# Fitting a nanobody to a plant thioredoxin domain

How can a binder cover oily side chains when charged ones lie right beside them? That is the problem at this site on the thioredoxin domain of 5'-adenylylsulfate reductase-like 4 from Arabidopsis thaliana. Its largely helical surface mixes leucine, valine and phenylalanine with aspartate and arginine. Burying nonpolar groups is generally favorable, while taking water away from a charge is costly unless a partner replaces it.

Target sequence: GVESDERPRFVAVTEGDERWLQIALDMIHKNKCDYVALLFYASWCPFSRSFRPSFDVISSLYSSIPHFAIKESSIKPSTLSKYGVHGFPTLLLLNSTMRARYRGTRMLDSLVAFYSDVTG

Starting nanobody (VHH) sequence: EVQLLESGGGEVQPGGSLRLSCAASGFTFSDSIMSWYRQAPGKQREWVSVILSSGITVYAESVKGRFTISRDNAKNTLYLQMSSLRAEDTAVYYCAKIEITDVDPIYYWGQGTLVTVKP

This is the structural model for those sequences.
Amino acid sequence: GVESDERPRFVAVTEGDERWLQIALDMIHKNKCDYVALLFYASWCPFSRSFRPSFDVISSLYSSIPHFAIKESSIKPSTLSKYGVHGFPTLLLLNSTMRARYRGTRMLDSLVAFYSDVTG
Amino acid sequence: EVQLLESGGGEVQPGGSLRLSCAASGFTFSDSIMSWYRQAPGKQREWVSVILSSGITVYAESVKGRFTISRDNAKNTLYLQMSSLRAEDTAVYYCAKIEITDVDPIYYWGQGTLVTVKP
Repeated sequence: GVESDERPRFVAVTEGDERWLQIALDMIHKNKCDYVALLFYASWCPFSRSFRPSFDVISSLYSSIPHFAIKESSIKPSTLSKYGVHGFPTLLLLNSTMRARYRGTRMLDSLVAFYSDVTG
Repeated sequence: EVQLLESGGGEVQPGGSLRLSCAASGFTFSDSIMSWYRQAPGKQREWVSVILSSGITVYAESVKGRFTISRDNAKNTLYLQMSSLRAEDTAVYYCAKIEITDVDPIYYWGQGTLVTVKP
């Protein structure tokens, strides 16, 4: 359908790959934002698919945080290991010195608590 | 059918207050994620605040400390108490229901109520 022409433009999720991960890190280093949010996902994983709508919503609520969804097949295994990504989905909030891993459910209440705790 | 009907908009002086209401029907209000958005002339619609079914609230940075979102589940009504209003708050304010599904989130919109903060 013609979904994009009628929807509000407040969902801030960027589909990313290896290059977009570097862009996200550069945004932090250049002080364009305090945090970035990274969702590592796999299209073959049902948990990844069921989590994604909640990630889309949280991105609109914390729009000052750039949100990236990074497909497993678009990134090197060594890069996944570097960020401690051993399963899918994995959600990280990063700043220049820290990374925080989300360990909760897809419930929006749990996500809001995580974002609020990490970003203060 | 989801129906959202905003009211309470009007003209106000800078520093003034208004309370917006949104009467909801066609769904189980107490289980819903409810939100306010606004759209100023010539600008894209922007998020203002959200209240979860649990009562947890989140605010856009531009309105923190000045706006309070609340809900009355017995009356199926969402509220936005606005105070310390500024010229940049002039916009059409929209009530929204956000439905998180297994595929894409679905947004249901009201018709909007105009808030004008006089210079």

No experiment stands behind the structures or binding outcomes here; all are computed predictions. Residues are numbered sequentially along each chain, without an antibody numbering scheme.

In the starting model, the binder's CDR2 loop lies against target Leu61, Tyr62, Leu108, Asp109 and Val112. CDR3 covers target Pro53 and Val57, and aromatic framework residues gather around target Phe10. Each variant is made from, and compared with, the current lead, meaning the best design so far.

## CDR2 and CDR3 around target Leu108 and Asp109

Does the I56E variant lose or gain predicted affinity relative to the starting design?

Prediction: It loses a great deal. Binder Ile56, in CDR2, rests against target Asp109, whereas the glutamate variant has no reliable modelled position on the target. A likely cause is repulsion between the new carboxylate and that aspartate. The starting design remains the current lead.

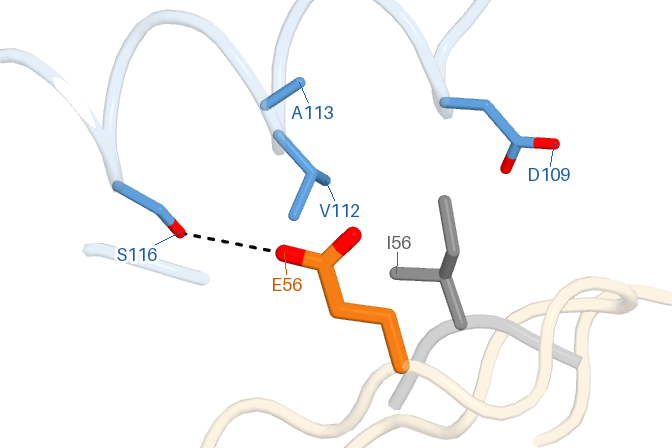
The I56E change, with the old side chain in gray, the new one in orange, and target Asp109, Val112, Ala113 and Ser116 in blue. In every panel, a dashed line is a polar contact in that particular model; a bond that most other predictions lack is treated as absent in the text.

Is the effect of L52I on computed affinity positive, negative or null?

Prediction: Strongly negative. Binder Leu52, also in CDR2, nestles against target Leu108, Asp109 and Val112; with isoleucine, no convincing complex emerges. The side chains are isomers, so shape is the probable issue: isoleucine branches closer to the backbone. Leucine stays.

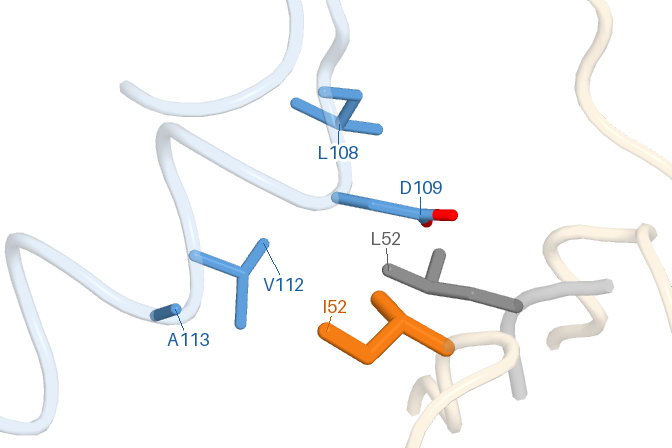
The L52I change beside target Leu108, Asp109, Val112 and Ala113.

Could I100H cost the binder some of its modelled grip?

Prediction: Yes, the grip loosens sharply. Binder Ile100, in CDR3, spans target Pro53, Ser54, Val57 and Leu108. The histidine variant cannot be placed with confidence and is dropped. A flat, polar ring is presumably a poor substitute for an aliphatic chain in this mostly nonpolar spot.

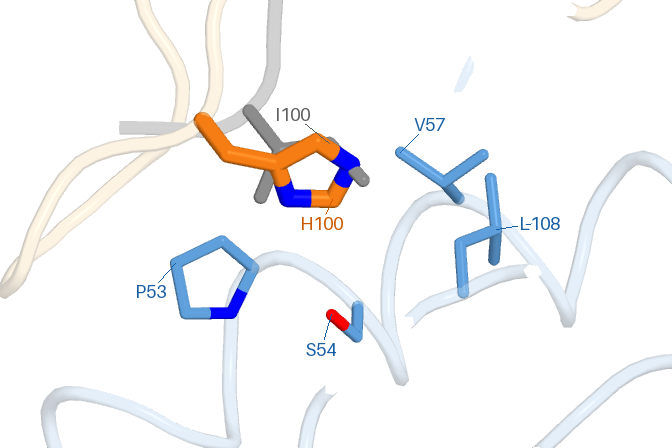
The I100H change among target Pro53, Ser54, Val57 and Leu108.

Would you say that L52Y raises predicted binding?

Prediction: It doesn't; it lowers it greatly. Binder Leu52 fits against target Leu108, Asp109 and Val112, but tyrosine leaves the whole binding arrangement uncertain. Its long, rigid ring may need more room than these neighbors allow, and the change is discarded.

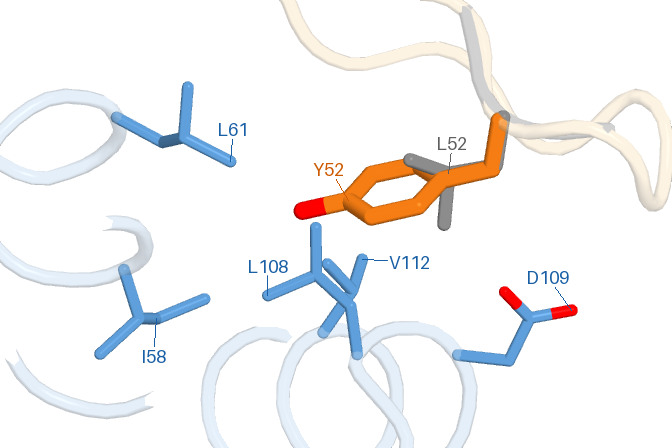
The L52Y variant laid onto the earlier design's pose, with target Ile58, Leu61, Leu108, Asp109 and Val112.

## The contacts with target Leu61 and Phe10

Does V50Y strengthen computed binding?

Prediction: No, binding gets much weaker. Binder Val50, in CDR2, touches target Leu61, and the tyrosine variant finds no dependable fit. Crowding is a reasonable inference when a phenol replaces so compact a side chain. Valine is retained.

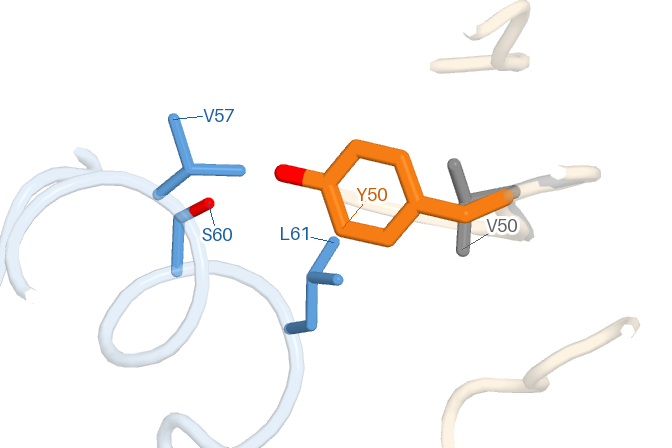
The V50Y variant superimposed on the earlier design's pose, with target Val57, Ser60 and Leu61.

Compared with the current lead, is Y107S expected to lose or gain affinity?

Prediction: It loses affinity. Binder Tyr107, in CDR3, lies against target Phe10, as do binder Tyr37 and Trp109. The serine variant's placement is too uncertain to read contacts from, but removing the ring probably leaves the phenylalanine less well covered. Tyrosine stays.

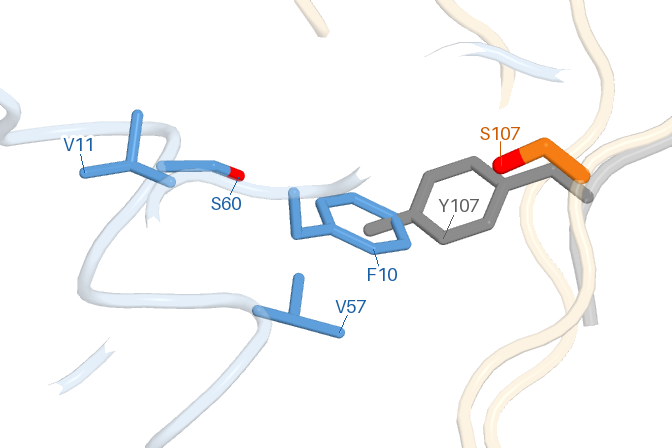
The Y107S change near target Phe10, Val11, Val57 and Ser60.

Does V50A have a positive, negative or null effect on predicted affinity?

Prediction: Negative. Alanine lacks the branches with which binder Val50 meets target Leu61, and the modelled complex becomes unreliable. The change may leave a gap, though it costs less than tyrosine does here. The current lead is unchanged.

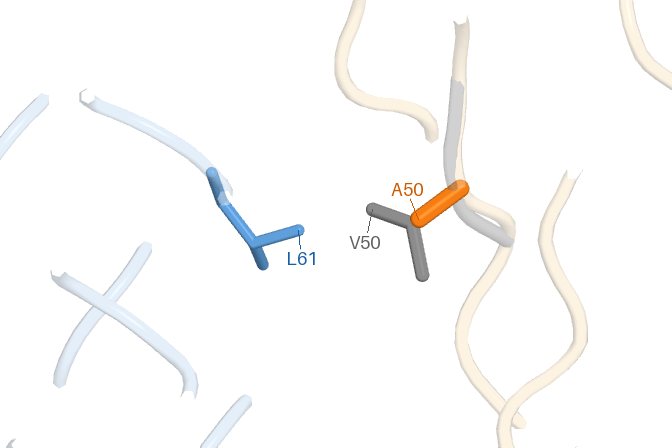
The V50A change next to target Leu61.

## The surface from target Pro53 and Val57 to Val112

Could I100V loosen the binder's predicted grip?

Prediction: Yes, by a wide margin. Binder Ile100 reaches target Pro53, Ser54, Val57 and Leu108, while the valine variant has no trustworthy bound structure. Valine is still nonpolar and branched, only one carbon smaller. Together with the histidine result, this suggests that both reach and shape matter. Isoleucine is kept.

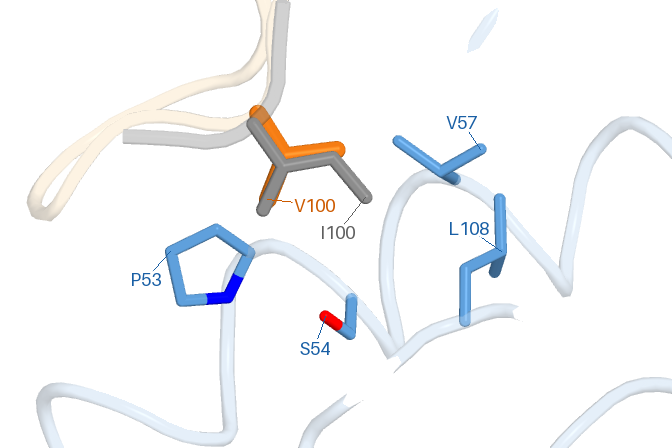
The I100V change with target Pro53, Ser54, Val57 and Leu108.

Is L52R expected to raise binding?

Prediction: It isn't; binding falls steeply. Arginine could in principle pair with target Asp109, but no credible complex appears. It probably cannot reproduce the compact packing of binder Leu52 against target Leu108 and Val112. Leucine again stays.

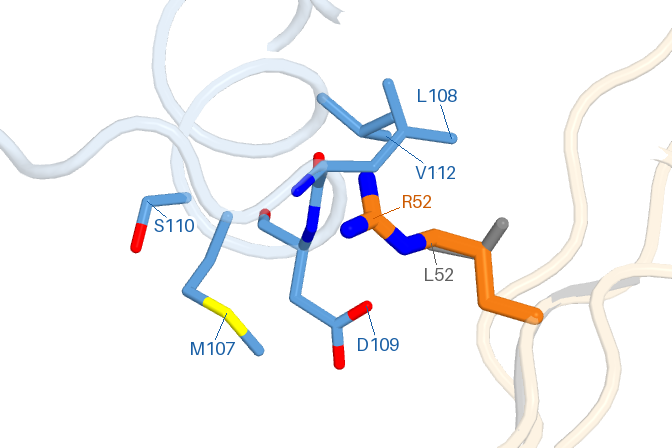
The L52R variant laid onto the earlier design's pose, with target Met107, Leu108, Asp109, Ser110 and Val112.

Does P105V strengthen modelled binding to the target?

Prediction: Yes, it strengthens binding greatly. Binder Pro105, in CDR3, sits against target Pro53 and Val57, and valine touches the same residues, so the contacts alone do not explain the gain. Valine may fit more closely, or removing the proline ring may let the backbone settle better. This variant becomes the current lead, and P105V is carried forward.

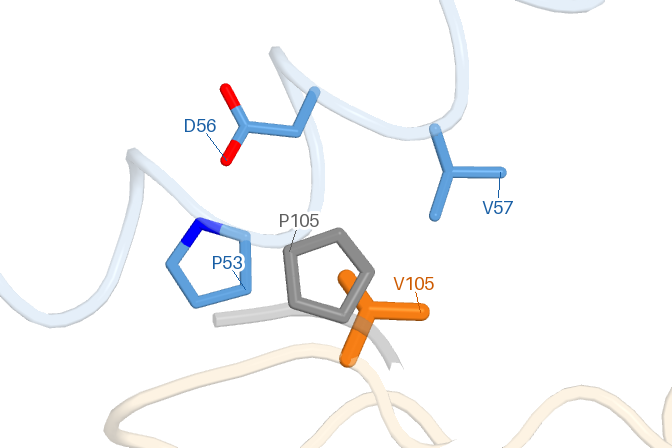
The P105V change beside target Pro53, Asp56 and Val57.

## CDR2 facing target Val112 and Leu61

Does adding I56F to the current lead bring a loss or a gain of predicted affinity?

Prediction: A loss. Binder Ile56 contacts target Asp109, whereas phenylalanine leans on target Val112. Binder Leu52 also regains a contact with that valine, seen in the starting model. This packing does not account for the decline, but the ring may suit the area beside the aspartate less well. The change is not adopted.

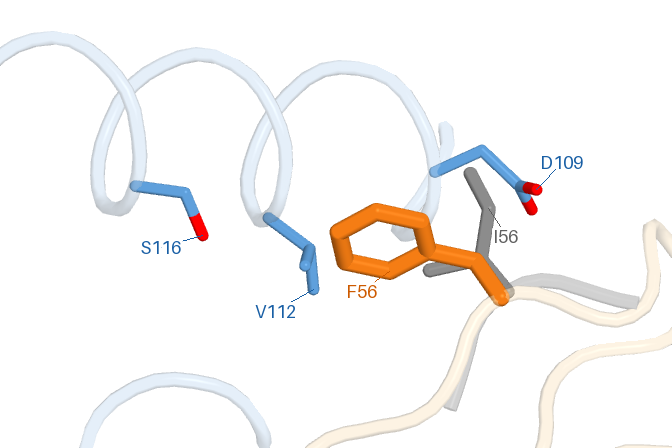
The I56F change near target Asp109, Val112 and Ser116.

Is the computed effect of V50F on affinity positive, negative or null?

Prediction: Heavily negative. Where binder Val50 sits against target Leu61, phenylalanine gives no well-defined complex. Tyrosine behaves similarly, which points to ring bulk more than to the hydroxyl. Since alanine also falls short, the space seems to suit something about the size of valine, which remains.

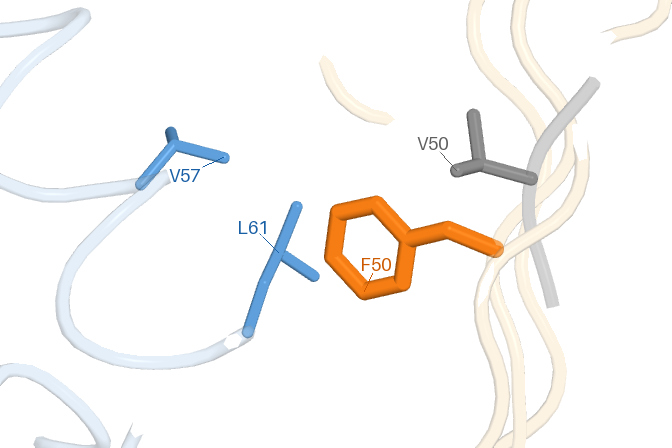
The V50F change with target Val57 and Leu61.

## CDR3 near target Pro53 and Arg106

Could V105M cost the binder some of its expected grip?

Prediction: Yes, the grip loosens severely. Binder Val105 lies on target Pro53 and Val57, but with methionine the binder's position is unresolved. Both residues are nonpolar, so the advantage of valine over methionine and proline plausibly comes from its short, branched shape. Valine is kept.

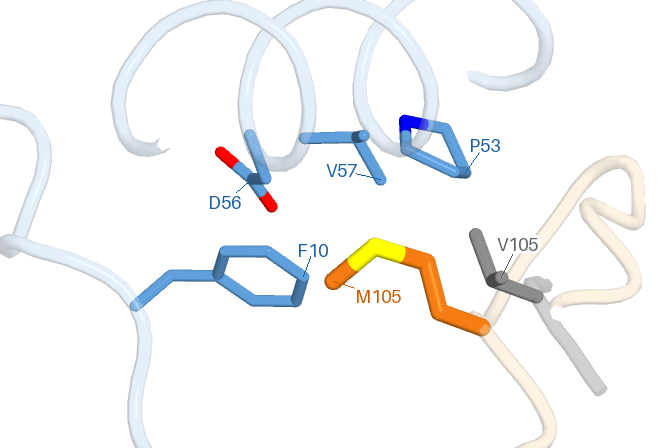
The V105M change among target Phe10, Pro53, Asp56 and Val57.

Would you expect V103P to raise binding?

Prediction: It doesn't; it lowers it. Binder Val103 only grazes target Pro53, and proline brushes target Arg49 and Pro53. Next door, binder Asp102 loses its salt bridge with target Arg106 and comes to rest against target Ser50. Proline may reshape the loop and pull that charge pair apart. The current lead stands.

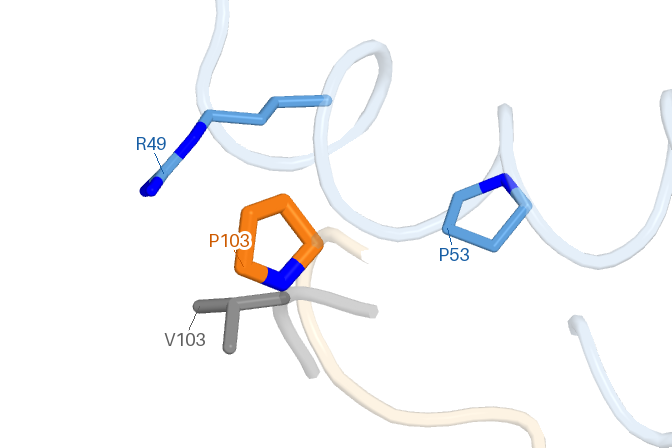
The V103P change near target Arg49 and Pro53.

Does T101D strengthen predicted binding?

Prediction: No, binding gets weaker. Binder Thr101 makes only glancing contact with target Pro53 and Arg106, and aspartate does the same, forming no salt bridge. The contacts leave the loss unexplained, although adding a negative charge near binder Asp102 and Asp104 could disturb the loop. Threonine stays.

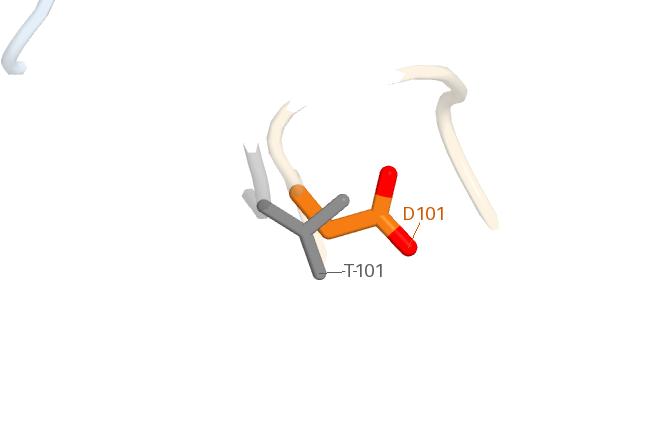
The T101D change, with no target residue close enough to be drawn.

## CDR2 beside target Asp109

Does the I56R variant lose or gain computed affinity relative to the current lead?

Prediction: It gains affinity. Binder Ile56 simply rests against target Asp109, while arginine forms a salt bridge with it and lies along target Val112 and Ala113. Binder Leu52 regains its contact with target Val112 too, but that also happens with I56F and is unlikely to be enough alone. Charge pairing is the likelier explanation, consistent with the large loss for glutamate and the smaller loss for neutral phenylalanine. The change is kept.

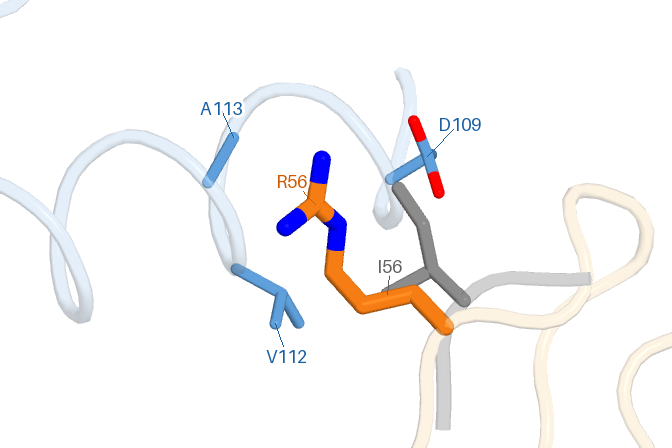
The I56R change beside target Asp109, Val112 and Ala113.

## The whole interface

The best design overall carries P105V and I56R, and is predicted to bind far better than the starting nanobody.

Final sequence: EVQLLESGGGEVQPGGSLRLSCAASGFTFSDSIMSWYRQAPGKQREWVSVILSSGRTVYAESVKGRFTISRDNAKNTLYLQMSSLRAEDTAVYYCAKIEITDVDVIYYWGQGTLVTVKP

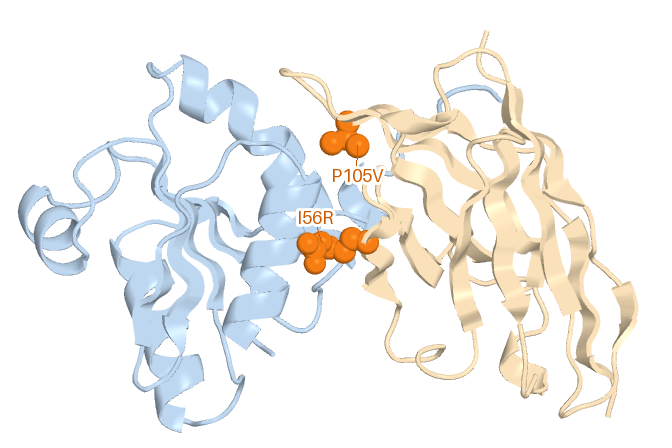
The final complex, with the target in pale blue, the binder in pale orange, and the side chains changed by I56R and P105V as orange spheres.

The final complex is modelled with confidence. Binder Tyr37, Tyr107 and Trp109 surround target Phe10, while binder Trp47 and Val50 cover target Leu61. Binder Ile33, Leu52 and Ile100 converge on target Leu108, and binder Val58 meets target Tyr62 and Val112. Binder Ile100 and Val105 lie over target Pro53 and Val57. Target Asp109 takes a hydrogen bond from binder Ser54 and a salt bridge from binder Arg56. Several of these positions are never varied, so their roles rest on the model alone.

For this target, the predictions favor closely fitted nonpolar side chains with a positive charge facing target Asp109. On the binder, that means valine at 50 and 105, leucine at 52, isoleucine at 100, an aromatic ring at 107 and arginine at 56. They disfavor acid at 56 or 101, rings at 50, 52, 56 or 100, arginine at 52, proline at 103 or 105, and methionine at 105. They also argue against trimming 50, 100 or 107, and against assuming that a conservative swap is safe: moving a branch at 52 or removing a carbon at 100 brings a large predicted loss.